# Fitting a minibinder to the substrate cleft of dihydrofolate reductase

The substrate cleft of dihydrofolate reductase poses a mixed chemical problem: its lining is largely hydrophobic, an aspartate sits within it, and lysines and arginines stand around the rim. A binder has to cover the greasy surface while compensating any polar groups it takes out of water. Here the target is the enzyme from Lactobacillales, and the binder has 72 residues.

Target sequence: MTKKIVAIWAQDENGLIGKGDRLPWSLPADLAHFKETTTGHTIVMGRVTFDGIGKRALPNRHTIVLTTDNSYQMESDRVTILNSIDQVLDWYQQQNGTLFVLGGSKIFTAFAPYIEELIVTDIHGQFEGDVFFPKDFPMDQFCLNNSKFRPKDEENAFDFTIKTYERREK

Starting binder: VDDDDVYIEVEDDDENPDTVLMYAYDPDDDEPYMFRFDKEDFDSYFKEILKLLKENFDDAIEYAQMIYIRAQ

Structure prediction before any mutation:
Amino acid sequence: MTKKIVAIWAQDENGLIGKGDRLPWSLPADLAHFKETTTGHTIVMGRVTFDGIGKRALPNRHTIVLTTDNSYQMESDRVTILNSIDQVLDWYQQQNGTLFVLGGSKIFTAFAPYIEELIVTDIHGQFEGDVFFPKDFPMDQFCLNNSKFRPKDEENAFDFTIKTYERREK
Amino acid sequence: VDDDDVYIEVEDDDENPDTVLMYAYDPDDDEPYMFRFDKEDFDSYFKEILKLLKENFDDAIEYAQMIYIRAQ
């Protein structure tokens, strides 16, 4: 029961996720949550995001880079370059573990029909930034399953809640 | 540049005064990583990066990579 497609992201009270290419907040505990959740699994991201992390996979996770550029190539045991959602789904059928959808916005939107779970960090506050989680993402197709509050502390300046949603049965 | 050791350099971004640039060098790699941070948040991120660096360079880089990813 380990094969599922999961979207994972963090946002403020208004759906803000970023400020340019930077986080609007500093929350080491949320980053630890992200690492613990995705380690040992596969993650999918767009080519722009992959370029931004130095064209290198995160440790202990297989990385799918989704791009329409058929000439984009890389030789790596830990990176697979695919050119369509259908290719990602076909590739994933042969794999074990969870497929985590990391964004950006176009990637979340494209994967929305196939996502089975959401893991959302809701940060208690309103921040300044210009990158938002897609407003047309079909949140109404998901039900809140679990909610875990994390109070602020010396290293984490804001309260946050980690929420897990599951796709509605119909 | 140190001999064959990994290291991190930090500098102000001359064109964006509210931004700090962090370069991470691994002698096994041809090109360094480069990450951008707001100065306002940098001390918090860098404190954790330095903790991780004392244990493992790859863990420190992973932390910076995750910051970028979470902002996308």
């Amino acid at each position: 029961m380990t094969k599922k497609i999961v979207a994972i992201w963090a946002q403020d009270e208004n759906g803000l996720i970023g400020k340019g290419d930077r986080l609007p907040w500093s929350l080491p505990a949320d980053l630890a949550h992200f690492k613990e959740t995705t380690t040992g699994h596969t993650i999918v991201m767009g080519r722009v995001t992959f370029d931004g992390i130095g064209k290198r996979a995160l440790p202990n996770r297989h990385t799918i880079v989704l791009t329409t550029d058929n000439s984009y190539q890389m030789e790596s045991d830990r990176v697979t370059i695919l050119n369509s959602i259908d290719q990602v789904l076909d590739w994933y059928q042969q794999q074990n573990g969870t497929l985590f959808v990391l964004g950006g916005s176009k990637i979340f939107t494209a994967f929305a029909p196939y996502i089975e779970e959401l893991i959302v960090t809701d940060i208690h506050g309103q921040f300044e930034g210009d990158v938002f989680f897609p407003k047309d993402f079909p949140m109404d197709q998901f039900c809140l399953n679990n909610s875990k509050f994390r109070p602020k502390d010396e290293e984490n300046a804001f309260d946050f809640t980690i929420k897990t949603y599951e796709r509605r049965e119909k | 540049v140190d001999d064959d050791d990994v290291y991190i350099e930090v500098e102000d971004d001359d064109e964006n005064p509210d931004t700090v640039l962090m370069y991470a060098y691994d002698p096994d790699d041809d090109e360094p990583y480069m990450f951008r941070f707001d100065k306002e948040d940098f001390d918090s991120y860098f404190k954790e990066i330095l903790k991780l660096l004392k244990e493992n360079f790859d863990d420190a880089i992973e932390y910076a990579q995750m910051i970028y990813i979470r902002a996308q």

All structures and binding effects described here come from prediction, and none from the bench. The binder lays its second helix in the cleft, while its sheet and first helix meet the rim. Each round mutates the best design so far, and only improvements are carried forward.

## Round 1: Ile67→Met

Ile67, on the binder's second helix, rests against target Leu23 and Leu31. The computed result for Ile67→Met is much weaker binding. The mutant has no reliable placement, so I can only infer that a flexible methionine substitutes poorly for a compact, branched side chain.

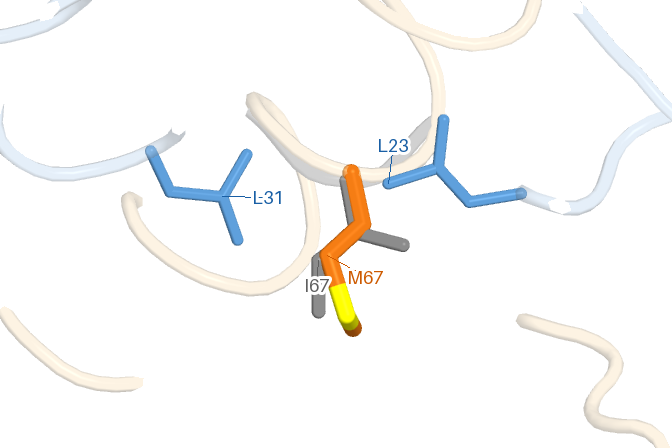
Ile67→Met beside target Leu23 and Leu31, with the old side chain gray, the new one orange and target residues blue. The close-ups each come from a single predicted structure, whose polar contacts are dashed; the text follows the consensus of the predictions, so the two can differ.

## Round 2: Ser44→Gly/Arg70→Gln

Ser44, on the first helix, hydrogen-bonds to target Ser26. Binder Arg70 reaches among target Trp9, Ala10, Leu23, Leu31 and Phe34 to pair with Asp30. With both mutations, the binder is predicted to grip worse. Its position becomes uncertain. Losing a buried salt bridge is a plausible cause, but glycine could also loosen the helix.

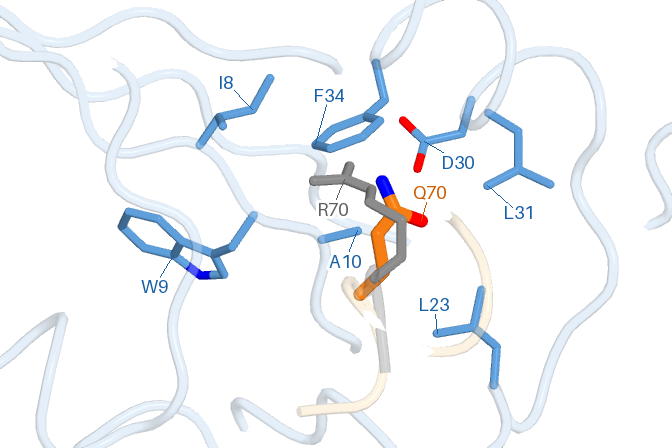
Arg70→Gln among target Trp9, Leu23, Asp30, Leu31 and Phe34.

## Round 3: Gln65→Leu

Gln65, on the second helix, hydrogen-bonds to the target backbone at Ile53 and Arg56 and touches Ile53 and Leu58. Following Gln65→Leu, the binder is expected to bind less tightly. No dependable complex emerges, but leucine's side chain cannot hydrogen-bond, which probably leaves that backbone unsatisfied.

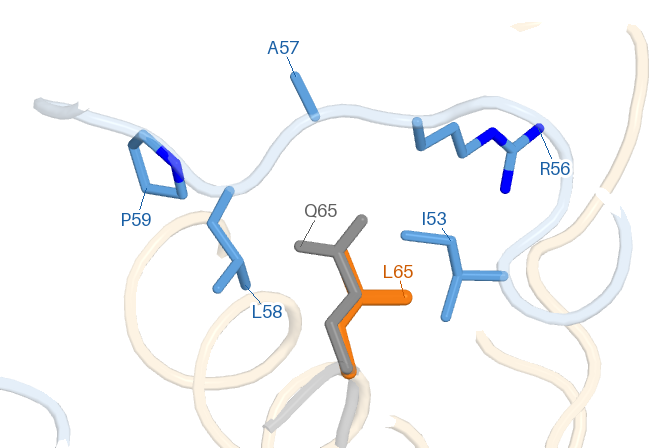
Gln65→Leu near target Ile53, Arg56 and Leu58.

## Round 4: Asp29→Trp/Asp38→Gln

Asp29, in a binder loop, pairs with target Arg56; Asp38, on the binder's third strand, pairs with target Lys19 and Arg22. Once both are replaced, the modelled interaction is undermined, and the binder finds no convincing seat. Removing two acids from a basic rim likely costs attraction, though neither mutation can be blamed alone.

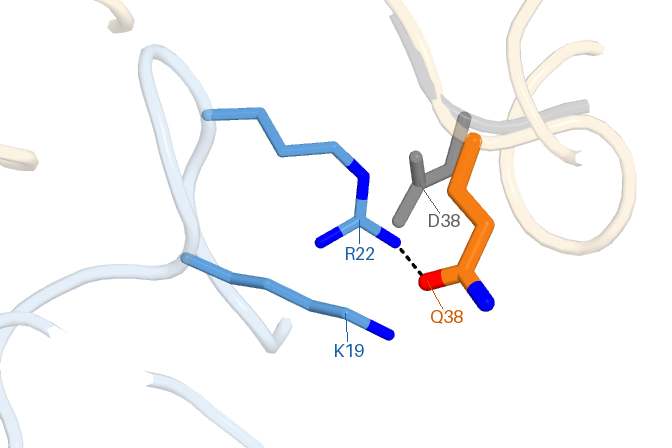
Asp38→Gln with target Lys19 and Arg22.

## Round 5: Ala71→Val

Ala71, at the end of the second helix, lies against target Arg22 and Leu23. For Ala71→Val, the computation gives weaker binding. There is no trustworthy geometry to inspect; valine may be too bulky beside this target loop, and it also favors helices less.

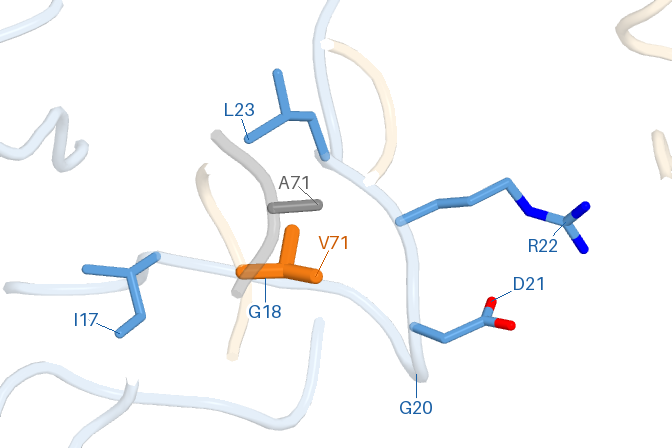
Ala71→Val beside target Gly20, Asp21, Arg22 and Leu23.

## Round 6: Phe35→Met

Phe35, on the third strand, only grazes target Gly52. With Phe35→Met, the predicted grip is far worse, and the binding mode is unresolved. So slight a contact does not explain the loss; perhaps the ring supports the binder's own fold.

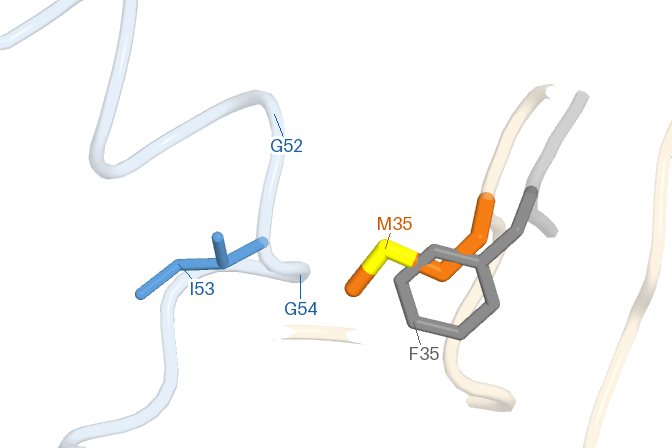
Phe35→Met near target Gly52, Ile53 and Gly54.

## Round 7: Asp29→Asn/Gln65→Leu

Binder Asp29 forms a salt bridge with target Arg56, and binder Gln65 bonds to the backbone of target Ile53 and Arg56. Following this pair, the binder is expected to hold less tightly. It cannot be placed with confidence. Gln65→Leu was already unfavorable alone, so we learn little about the asparagine.

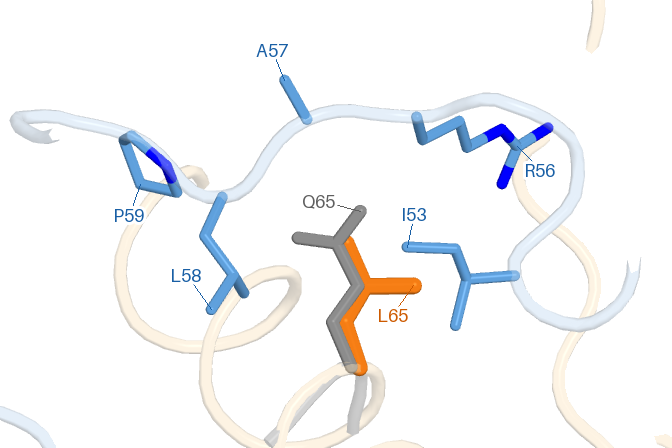
Gln65→Leu with target Ile53, Arg56, Ala57, Leu58 and Pro59.

## Round 8: Asp38→Glu

Binder Asp38 makes salt bridges to target Lys19 and Arg22, but packs only against the arginine. Once Asp38→Glu is made, the predicted interaction is strengthened, and this becomes the best design so far.

Glu38 keeps both bridges and now lies against Lys19 too, although binder Arg70 loses its contact with target Leu31. The extra methylene probably lets the same charge reach its partners more comfortably.

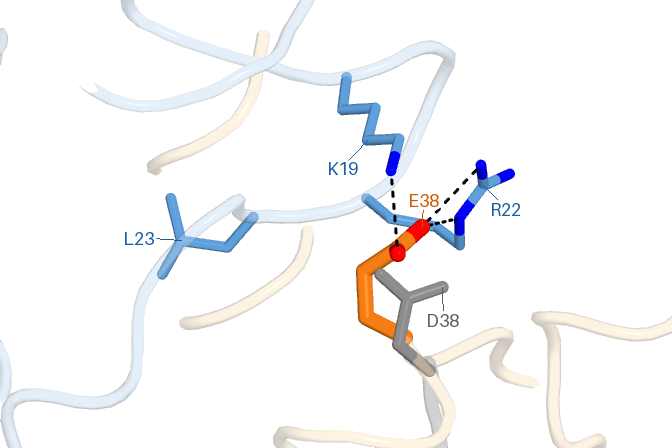
Asp38→Glu beside target Lys19, Arg22 and Leu23.

## Round 9: Thr19→Val/Tyr45→Phe

Thr19, on the second strand, touches target Arg22. Tyr45, on the binder's first helix, hydrogen-bonds to the backbone of target Trp25 and touches Ser26. With both mutations, the binder is modelled to grip better, and both are kept.

Val19 still meets Arg22, while Phe45 gives up the hydrogen bond and nestles against target Leu23, Trp25 and Ser26. Each change removes a hydroxyl, which may make burial cheaper, but their contributions cannot be separated.

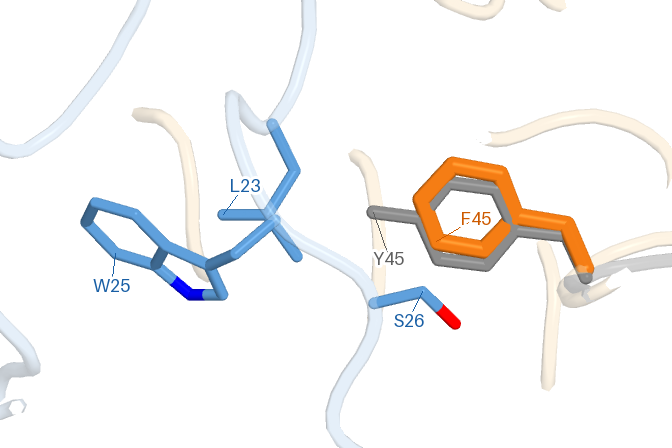
Tyr45→Phe against target Leu23, Trp25 and Ser26.

## Round 10: Ile67→Ser

Binder Ile67 still contacts target Leu23 and Leu31. Following Ile67→Ser, the binder is predicted to bind far less tightly. Ser67 makes a backbone-to-backbone hydrogen bond with Leu23, but the packing on both leucines is gone, and binder Glu38 no longer lies against target Arg22. One hydrogen bond apparently cannot repay the lost hydrophobic contact.

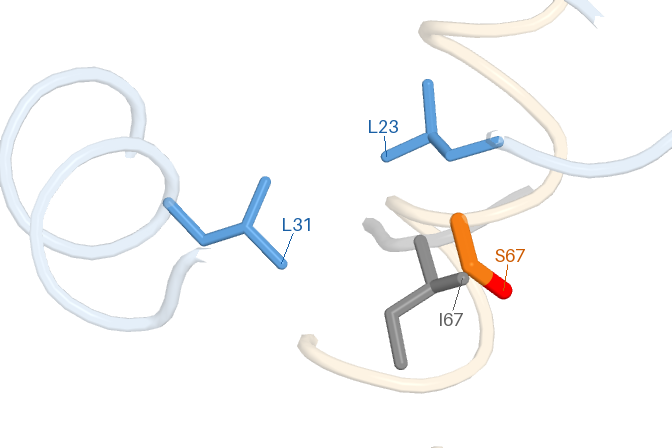
Ile67→Ser beside target Leu23 and Leu31.

## Round 11: Tyr33→Leu

Tyr33, on the third strand, touches target Gly54 and Arg56 and hydrogen-bonds to the latter. Once Tyr33→Leu is made, the computed interaction is strengthened, and leucine joins the best design so far.

Leu33 retains only the Gly54 contact, while binder Ile61 now meets target Arg56. Removing the ring may free that arginine to settle against the second helix.

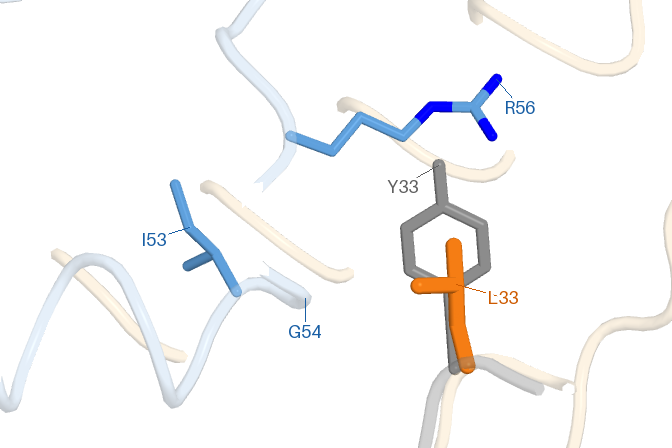
Tyr33→Leu near target Ile53, Gly54 and Arg56.

## Round 12: Ile67→Ser

The binder isoleucine against target Leu23 and Leu31 again becomes serine, now with Leu33 in place. The computed outcome is much weaker binding. This time no credible complex forms, consistent with those leucines needing a well-fitted nonpolar partner in either background.

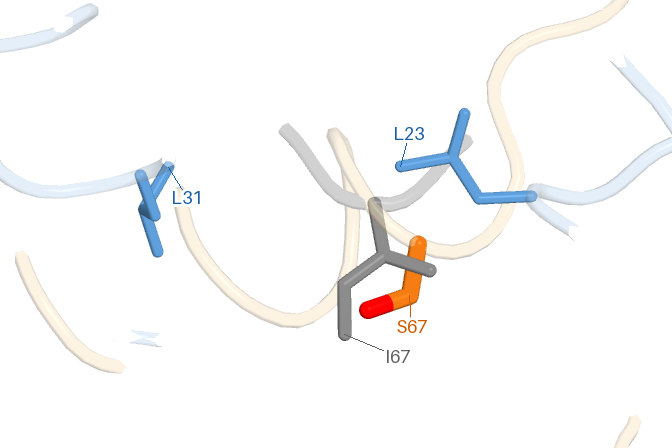
Ile67→Ser with target Leu23 and Leu31.

## Round 13: Tyr68→Arg

Tyr68, on the second helix, covers target Asp21, Thr49, Gly52 and Ile53. With Tyr68→Arg, the binder is predicted to grip far worse.

Arg68 loses Thr49 and forms no salt bridge with Asp21. Binder Asp41 and Ile61 leave target Trp25 and Arg56, respectively, while binder Asp26 pairs with Arg56 and binder Ile69 reaches target Phe34. I suspect this patch suits a flat ring better than a flexible, charged chain.

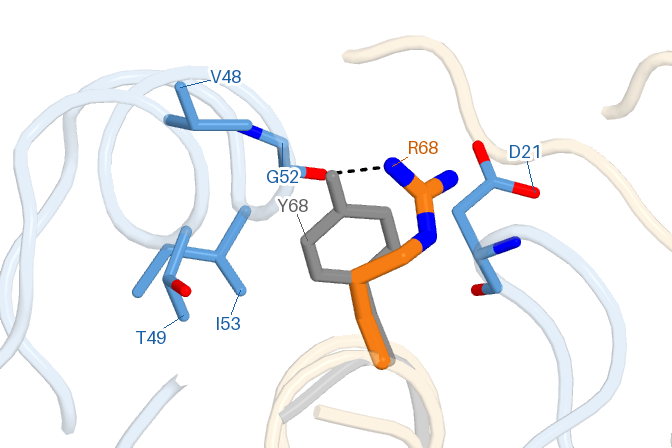
Tyr68→Arg among target Asp21, Thr49, Gly52 and Ile53.

## Round 14: Leu33→Val

Binder Leu33 rests on target Gly54. Following Leu33→Val, the binder is expected to bind much less tightly, and its placement is unreliable. Tyrosine and leucine both reach Gly54, so valine may simply be too short.

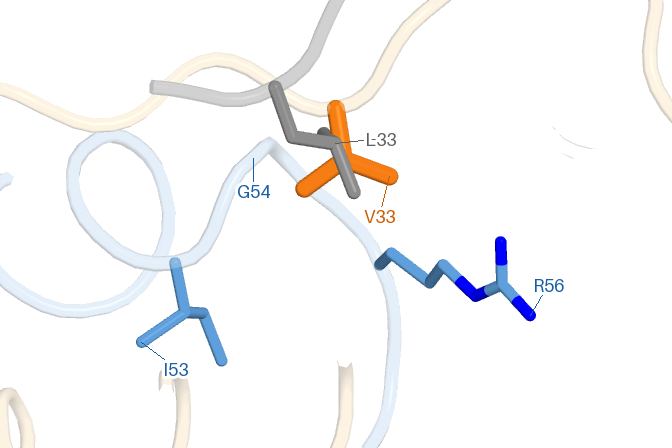
Leu33→Val near target Ile53, Gly54 and Arg56.

## Round 15: Glu38→Asp/Tyr68→Arg

Binder Glu38 bridges target Lys19 and Arg22, and binder Tyr68 lies over target Asp21, Thr49, Gly52 and Ile53. Once both mutations are made, the modelled interaction is severely undermined.

Asp38 keeps both bridges, but Arg68 again misses Thr49, and the same contacts from binder Asp41 and Ile61 disappear. New hydrogen bonds from binder Gln72 to target Thr49 and the Leu102 backbone do not rescue it. Given its effect alone, Tyr68→Arg is the likelier cause.

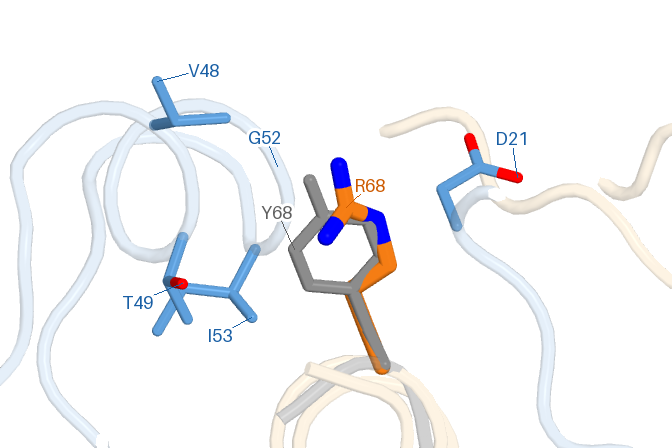
Tyr68→Arg with target Asp21, Val48, Thr49, Gly52 and Ile53.

## Round 16: Tyr63→Val

Tyr63, on the second helix, leans on target Leu31. For Tyr63→Val, the computation gives much weaker binding, with no well-defined complex. Valine probably covers the leucine poorly and may also destabilize the helix.

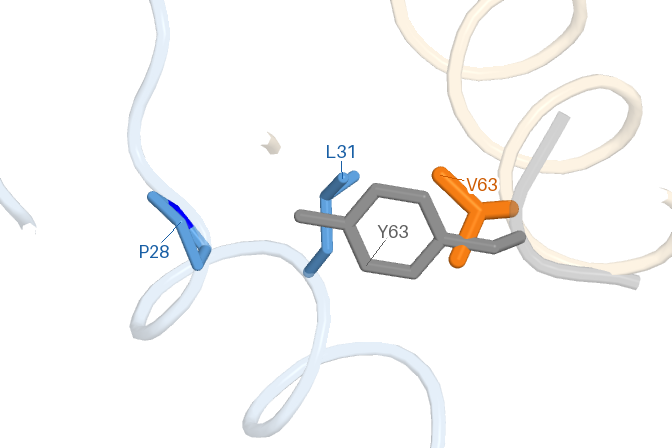
Tyr63→Val beside target Pro28 and Leu31.

## What this target wants from a binder

The best design overall carries Thr19→Val/Tyr33→Leu/Asp38→Glu/Tyr45→Phe. It is predicted to bind far better than the starting design, and its interface is modelled with confidence.

Final binder: VDDDDVYIEVEDDDENPDVVLMYAYDPDDDEPLMFRFEKEDFDSFFKEILKLLKENFDDAIEYAQMIYIRAQ

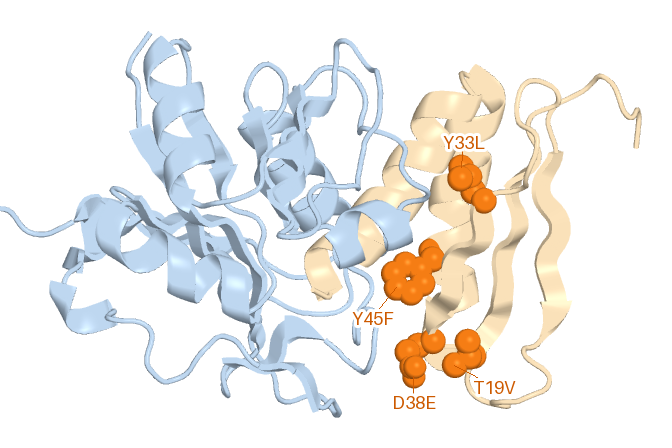
The whole final complex, with the target pale blue, the binder pale orange and side chains that differ from the start as orange spheres.

The predictions favor preserving the binder's second helix: Ile67 and Tyr63 against the target's leucines, the Tyr68 ring over target Thr49 and Ile53, the Gln65 amide on target backbone, and a small Ala71. Binder Arg70 pairs with target Asp30 inside the cleft, although its contribution is never tested alone.

Around the rim, they favor glutamate at binder position 38 facing target Lys19 and Arg22, leucine at 33 reaching target Gly54, and the nonpolar combination of binder Val19 and Phe45. The binder's Phe35 is worth keeping despite its slight contact.

They disfavor neutralizing the binder's acids at 29 and 38 together, putting serine at 67 or arginine at 68, and shortening 33 or 63 to valine. Hydrophobicity alone appears insufficient, since methionine replaces neither Ile67 nor Phe35: the predictions favor nonpolar side chains of a particular reach and shape.